The target is a TlpA family protein disulfide reductase from Ichthyocystis.

Target sequence: MVGIDGKLATVRAEPGQVVFSNFWGTWCDSCEKEINLILGLYRDYFPLSVKFVSVAVDSIEDVVVFNKKKMITYPVYVSDISAIRFLLKYGDSSGVLPFTLVAHGRFRRAFVGELKDKAIREFIDKELCLVRKDVGL

Starting minibinder, the first template: QLKKHKLSPKQERVLSVYERMKKIVDKIYKNNGNMKESEAKKLLKSLLKAFQKWAKKEMKDEVNEEGEYEDDFVIQ

This is the structural model for those sequences.
């Protein structure tokens, strides 16, 4: 995947870090519907050390325009359709977007389709509680 | 190295549909000297959108998977 600058990018989690990764595209109507929900998650969970990774299955040009229109504040990366192999591997058996993967350590939980605000917040809260116990705070 | 788990035959067919849509659009663009690159991108996105809509209708009981993996979390 590449950043919006076209440079190759690799994203890794820090030890004990919860990572929220979301796969979408500007052409995906249900993906657009959840943008405000994700912006709210970023506002509330980025200060709690949750890492946010957004991956658009799209072109850089269309993502740059879309991000400005939607005022997206979190980091966005761009991939081609090869990203569908990643989705299929981690529990999106149909390769549909949107797809969200929440991870910490070796644990991963897939959310296929549009996120539900209460459900995703309750899950992130549980995962943050677990990783904070391991760190001793 | 990173999580190269084998896809099921169904999952390989899904991936193949995405790859074929791209190949079809690339052939149309290559063979039509009057088509702009932006028009080819729009065509591909229209096909992706239509396939996703069909796939969502055909999918039943999609399960949100979870589990432990042996490798580090990496997106690249």
């Amino acid at each position: 995947m590449v950043g919006i600058d076209g440079k190759l990018a690799t994203v890794r989690a820090e030890p004990g870090q919860v990572v929220f990764s979301n796969f979408w595209g500007t052409w995906c109507d249900s993906c657009e519907k959840e943008i405000n929900l994700i912006l709210g998650l970023y506002r509330d969970y980025f200060p709690l050390s949750v890492k946010f990774v957004s991956v658009a299955v799209d072109s850089i040009e269309d993502v740059v325009v879309f991000n400005k229109k939607k005022m997206i504040t979190y980091p966005v990366y761009v991939s081609d359709i090869s990203a569908i192999r990643f989705l299929l591997k981690y529990g999106d058996s149909s390769g549909v977007l949107p797809f969200t993967l929440v991870a910490h350590g070796r644990f991963r939980r897939a959310f296929v389709g549009e996120l539900k605000d209460k459900a995703i917040r309750e899950f992130i809260d549980k995962e943050l509680c677990l990783v904070r116990k391991d760190v001793g705070l | 190295q990173l999580k190269k788990h084998k896809l099921s035959p169904k999952q390989e067919r899904v991936l193949s549909v995405y790859e074929r849509m791209k190949k079809i659009v690339d052939k149309i663009y290559k063979n039509n000297g009057n088509m702009k690159e932006s028009e080819a991108k729009k065509l591909l996105k229209s096909l992706l959108k239509a396939f996703q809509k069909w796939a969502k209708k055909e999918m039943k009981d999609e399960v949100n998977e979870e589990g432990e993996y042996e490798d580090d979390f990496v997106i690249q």

All structures and effects described here are computed predictions, untested by experiment.

## Position 3

Does K3->V strengthen or weaken the predicted complex? It does neither. Neither lysine nor valine makes a lasting target contact from this binder loop, and the template keeps K3.

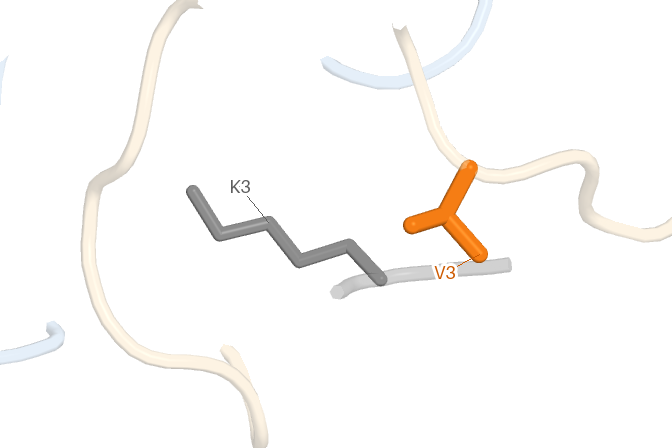
K3->V, with the old side chain (gray) overlaid on the new (orange); target residues, blue in close-ups, are too distant to appear. Here and below, any dashes link polar atoms that lie close in one sampled model; some don't hold up in repeat predictions, and the text doesn't count them.

## Position 64

Does N64->R weaken the modelled interaction? Yes, it does. The loop asparagine rests against the target's A110 and F111 and hydrogen-bonds to its V112 backbone, whereas arginine only grazes A110. Its length and positive charge probably fit poorly near the target's R109.

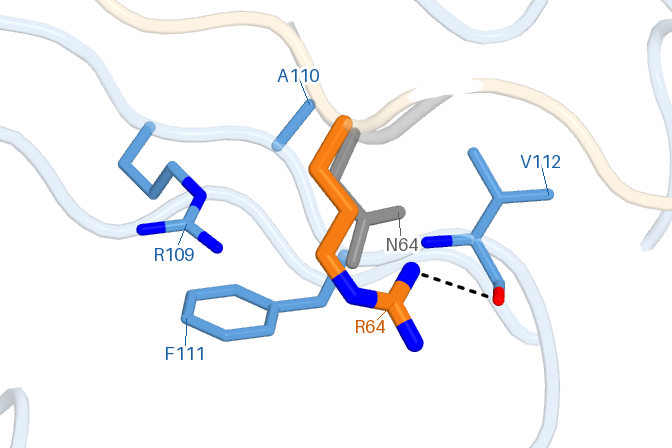
N64->R beside target residues R109, A110, F111 and V112.

## Position 72

Does the D72->V mutant retain less predicted affinity than the template? Yes, far less. The backbone of this loop aspartate hydrogen-bonds to the target's R108. The mutant cannot be placed reliably, so the cause is uncertain, but a branched, uncharged residue may disturb the loop.

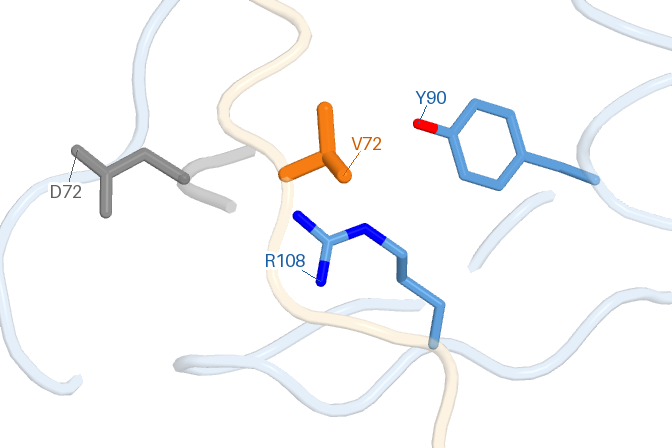
D72->V overlaid on the template's pose, near target Y90 and R108.

## Position 64 again

Does N64->D strengthen or weaken the modelled complex? It strengthens it. Aspartate preserves asparagine's shape and contacts while adding a salt bridge to the target's R109. Given arginine's opposite effect, negative charge appears to suit this spot. This mutant becomes the template.

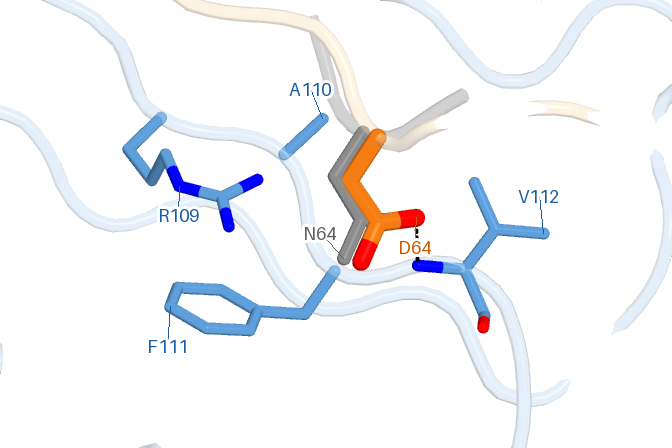
N64->D with target residues R109, A110, F111 and V112.

## Position 67

Is G67->V predicted to weaken the interaction? Yes, it is. The binder's strand keeps its backbone hydrogen bond to the target's R108, but nearby D64 loses touch with the target's A110 and F111. Adding a side chain may shift the segment, at a cost that new contacts elsewhere do not offset.

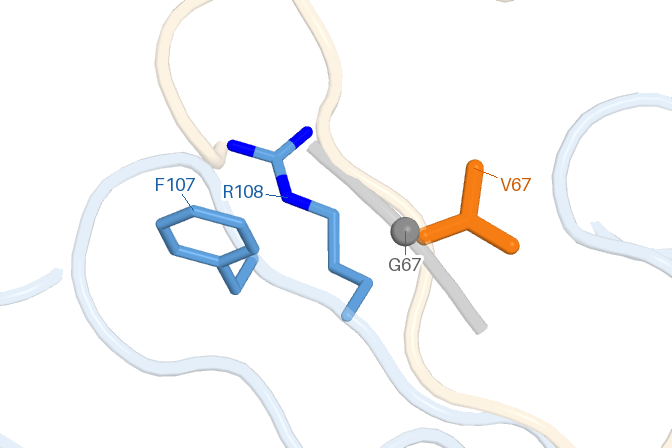
G67->V next to target F107 and R108.

## Position 73

Does the F73->A mutant retain less computed affinity? Yes, much less, and no dependable pose emerges. From the binder's tail, phenylalanine lies against the target's V19, A103 and R108. Alanine is probably too small to fill this largely nonpolar site.

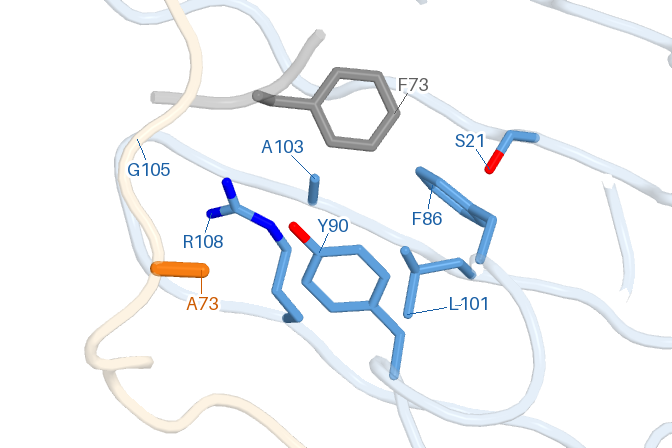
F73->A overlaid on the template's pose, among target F86, Y90, L101, A103 and R108.

## Position 59

Does M59->F strengthen or weaken the predicted complex? It strengthens it. In the binder's second helix, methionine touches the target's S94, V96 and V112, while phenylalanine keeps only S94. The benefit may be indirect, since binder Q11 and Q52 gain hydrogen bonds to the target's S93 and G95 backbone, respectively. F59 joins the template.

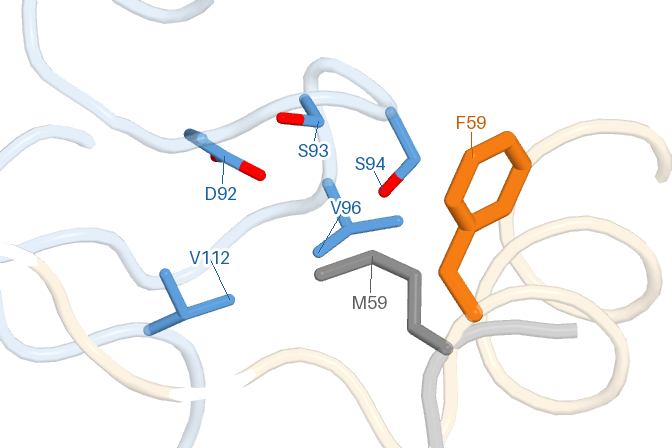
M59->F beside target D92, S93, S94, V96 and V112.

## Position 67 with F59 present

Does G67->V weaken the modelled interaction in this template? Yes, sharply. The backbone bond to the target's R108 survives, and binder E68 gains a salt bridge with its R106. However, binder E66 nears the target's like-charged E127, and binder Q11 loses its bond to S93.

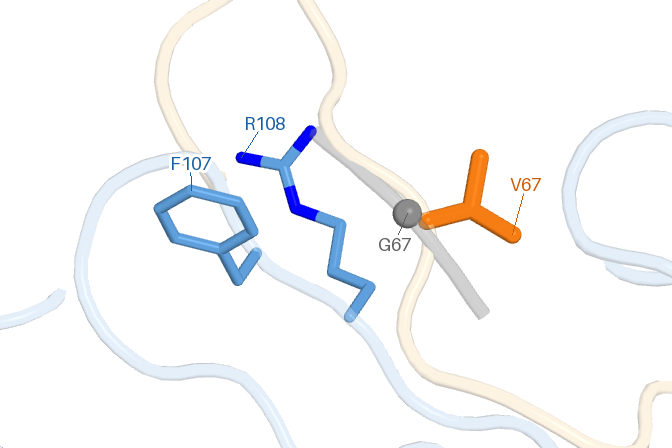
G67->V in the F59 template, with target F107 and R108.

## Position 11

Does the Q11->M mutant retain less predicted affinity? Yes, it retains less. From the first helix, glutamine hydrogen-bonds to the target's S93 and L88 backbone. Methionine touches both residues but lacks the amide for those bonds, which likely explains the decline.

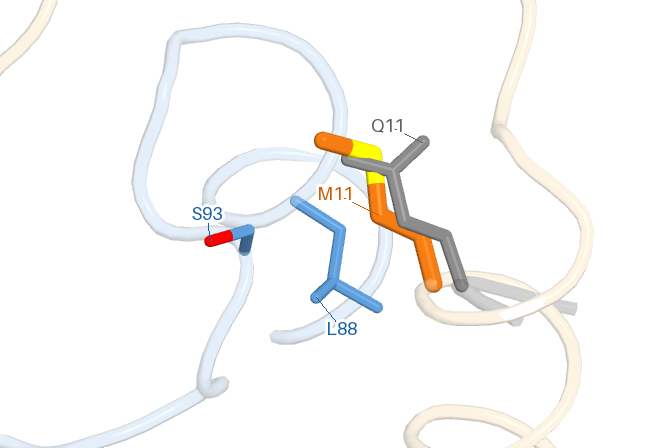
Q11->M against target L88 and S93.

## Position 69

Does Y69->V strengthen or weaken the computed complex? It weakens it. Valine in this loop keeps the backbone hydrogen bond to the target's R106 and the contact with R108, but no longer reaches Y90. The larger aromatic ring seems needed to span that surface.

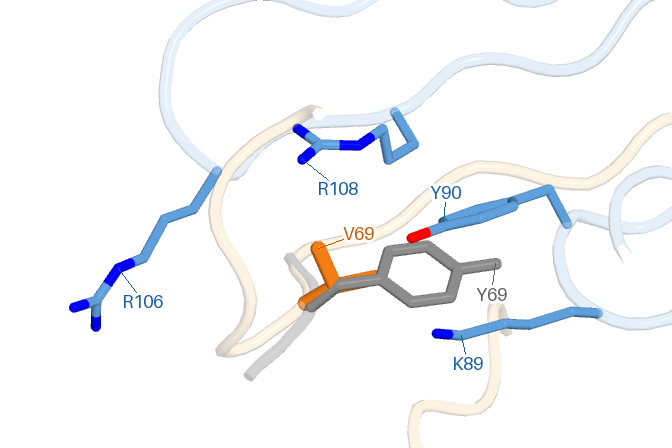
Y69->V near target K89, Y90, R106 and R108.

## Position 52

Is Q52->I predicted to weaken the interaction? Yes, severely, leaving no trustworthy pose. This second-helix glutamine nestles against the target's W27, V96 and L97 and hydrogen-bonds to the G95 and L97 backbone. Isoleucine's side chain cannot do the latter, and would probably leave those polar groups unpaired.

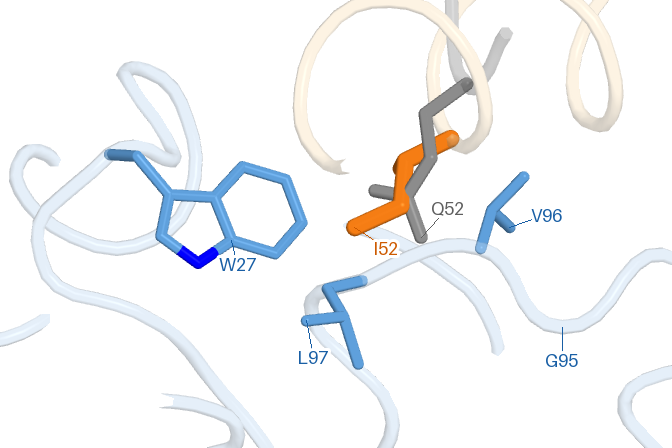
Q52->I overlaid on the template's pose, with target W27, G95, V96 and L97.

## Position 72 again

Does the D72->P mutant retain less modelled affinity? Yes, far less, and its placement is uncertain. In this template, aspartate forms a salt bridge with the target's R106. Like valine, proline removes the charge and restricts the backbone, and either effect could matter.

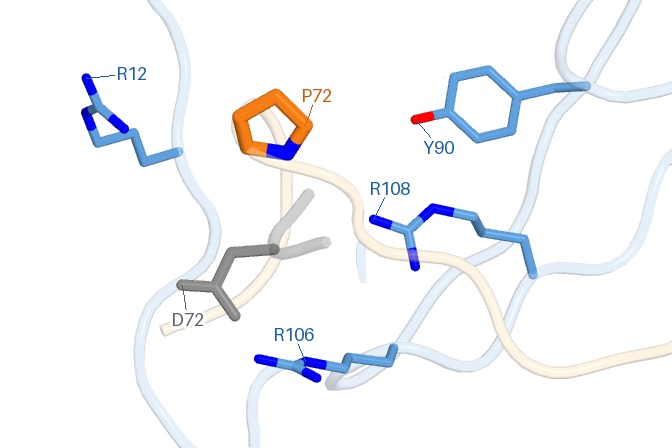
D72->P overlaid on the template's pose, near target R12, Y90, R106 and R108.

## Position 65

Does E65->R strengthen or weaken the predicted complex? It weakens it greatly. Both loop residues touch the target's G91 and share a backbone hydrogen bond with A110, so local contacts do not explain this. Farther off, binder E12 loses its salt bridge to the target's R85, and Y18 its bond to S94.

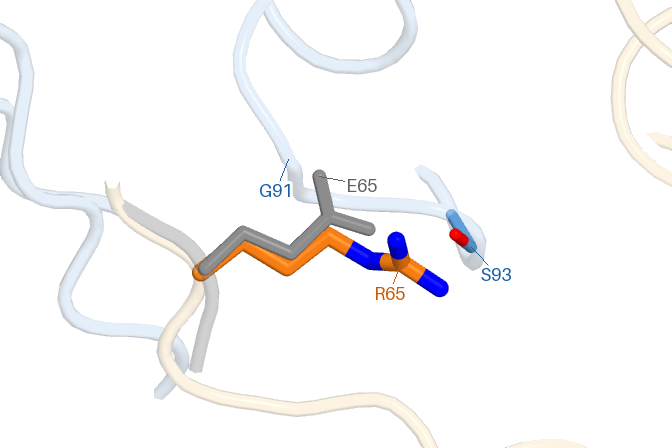
E65->R beside target G91 and S93.

## Position 55

Does A55->S weaken the modelled interaction? No, the interaction tightens. Alanine in the second helix only brushes the target's S94 and V96, whereas serine hydrogen-bonds to the S94 backbone. That bond apparently outweighs losses elsewhere, including binder E12's salt bridge to R85. S55 enters the template.

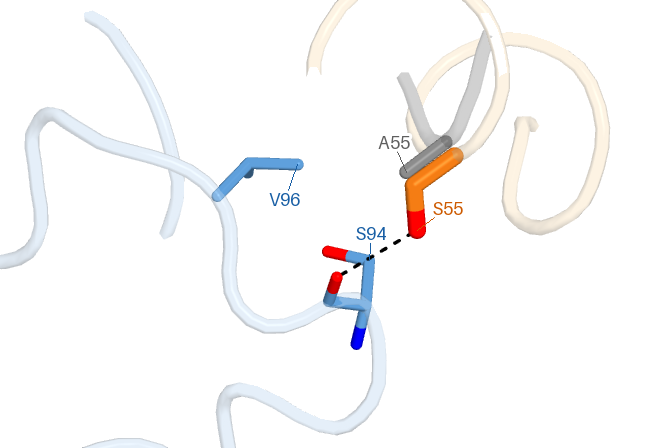
A55->S with target S94 and V96.

## Position 73 again

Does the F73->S mutant retain less predicted affinity? Yes, much less, with no reliable pose. Serine, like alanine, removes the ring that meets the target's V19, A103 and R108, suggesting that this site needs nonpolar bulk.

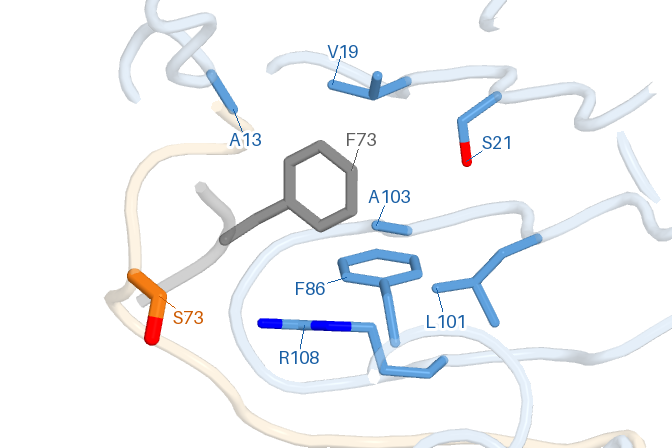
F73->S overlaid on the template's pose, among target V19, F86, L101, A103 and R108.

## Position 7

Does L7->V strengthen or weaken the computed complex? It weakens it markedly. Leucine, in the loop before the first helix, leans on the target's L88. Valine makes no persistent target contact, presumably because it is too short.

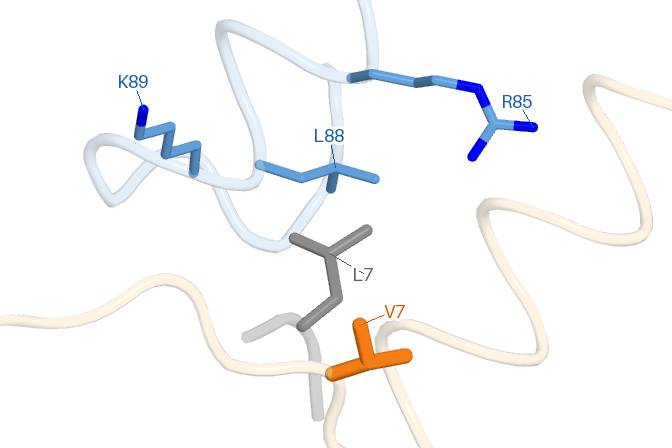
L7->V near target R85, L88 and K89.

## Position 67 with S55 present

Is G67->V predicted to weaken the interaction here? Yes, strongly. The backbone bond to the target's R108 persists, but binder D61 and E66 approach the target's acidic D92 and E127, and binder D64 leaves A110. Valine fares worse in every template tried, suggesting that this strand benefits from glycine's small size or flexibility.

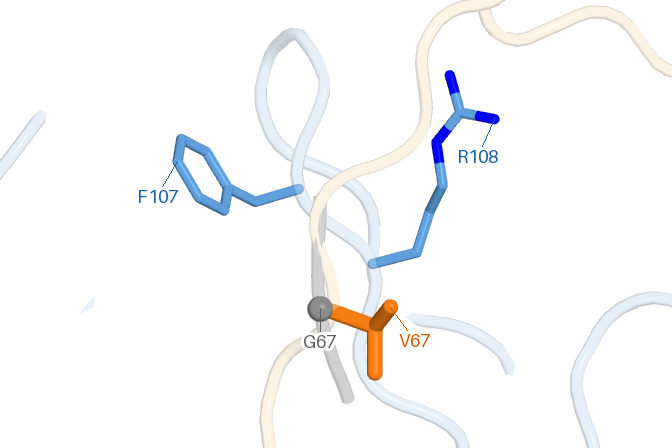
G67->V in the S55 template, with target F107 and R108.

## What the predictions favor

The best design carries A55->S + M59->F + N64->D and is predicted to bind far better than the start, with a confidently modelled interface.

Final sequence: QLKKHKLSPKQERVLSVYERMKKIVDKIYKNNGNMKESEAKKLLKSLLKAFQKWSKKEFKDEVDEEGEYEDDFVIQ

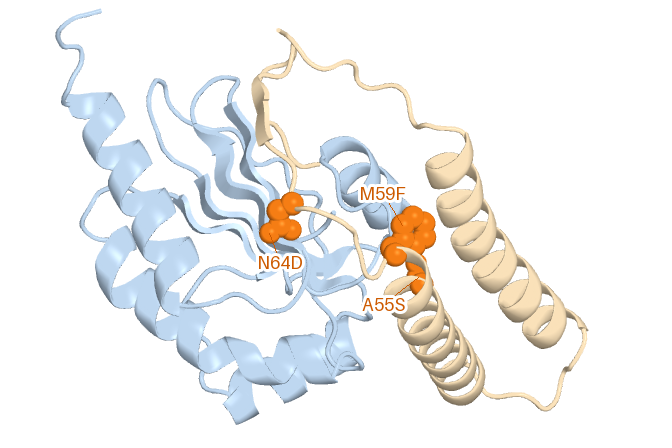
The final complex, with the target pale blue, the binder pale orange and the substituted side chains as orange spheres.

Around the target's L88 and its S93 to L97 loop, the predictions favor a long nonpolar side chain at binder position 7, phenylalanine at 59, and hydrogen-bonding side chains at 11, 52 and 55. Along the target's R106 to V112 stretch, they favor backbone pairing, glycine at binder position 67, and acidic residues at 64, 65 and 72, though the reasons are clearest at 64. Aromatic rings are preferred at binder position 69, against the target's Y90, and at 73, against its V19 and A103.

The models argue against shrinking L7, Y69 or F73, making Q11 or Q52 nonpolar, placing arginine at 64 or 65, and putting valine at 67 or valine or proline at 72.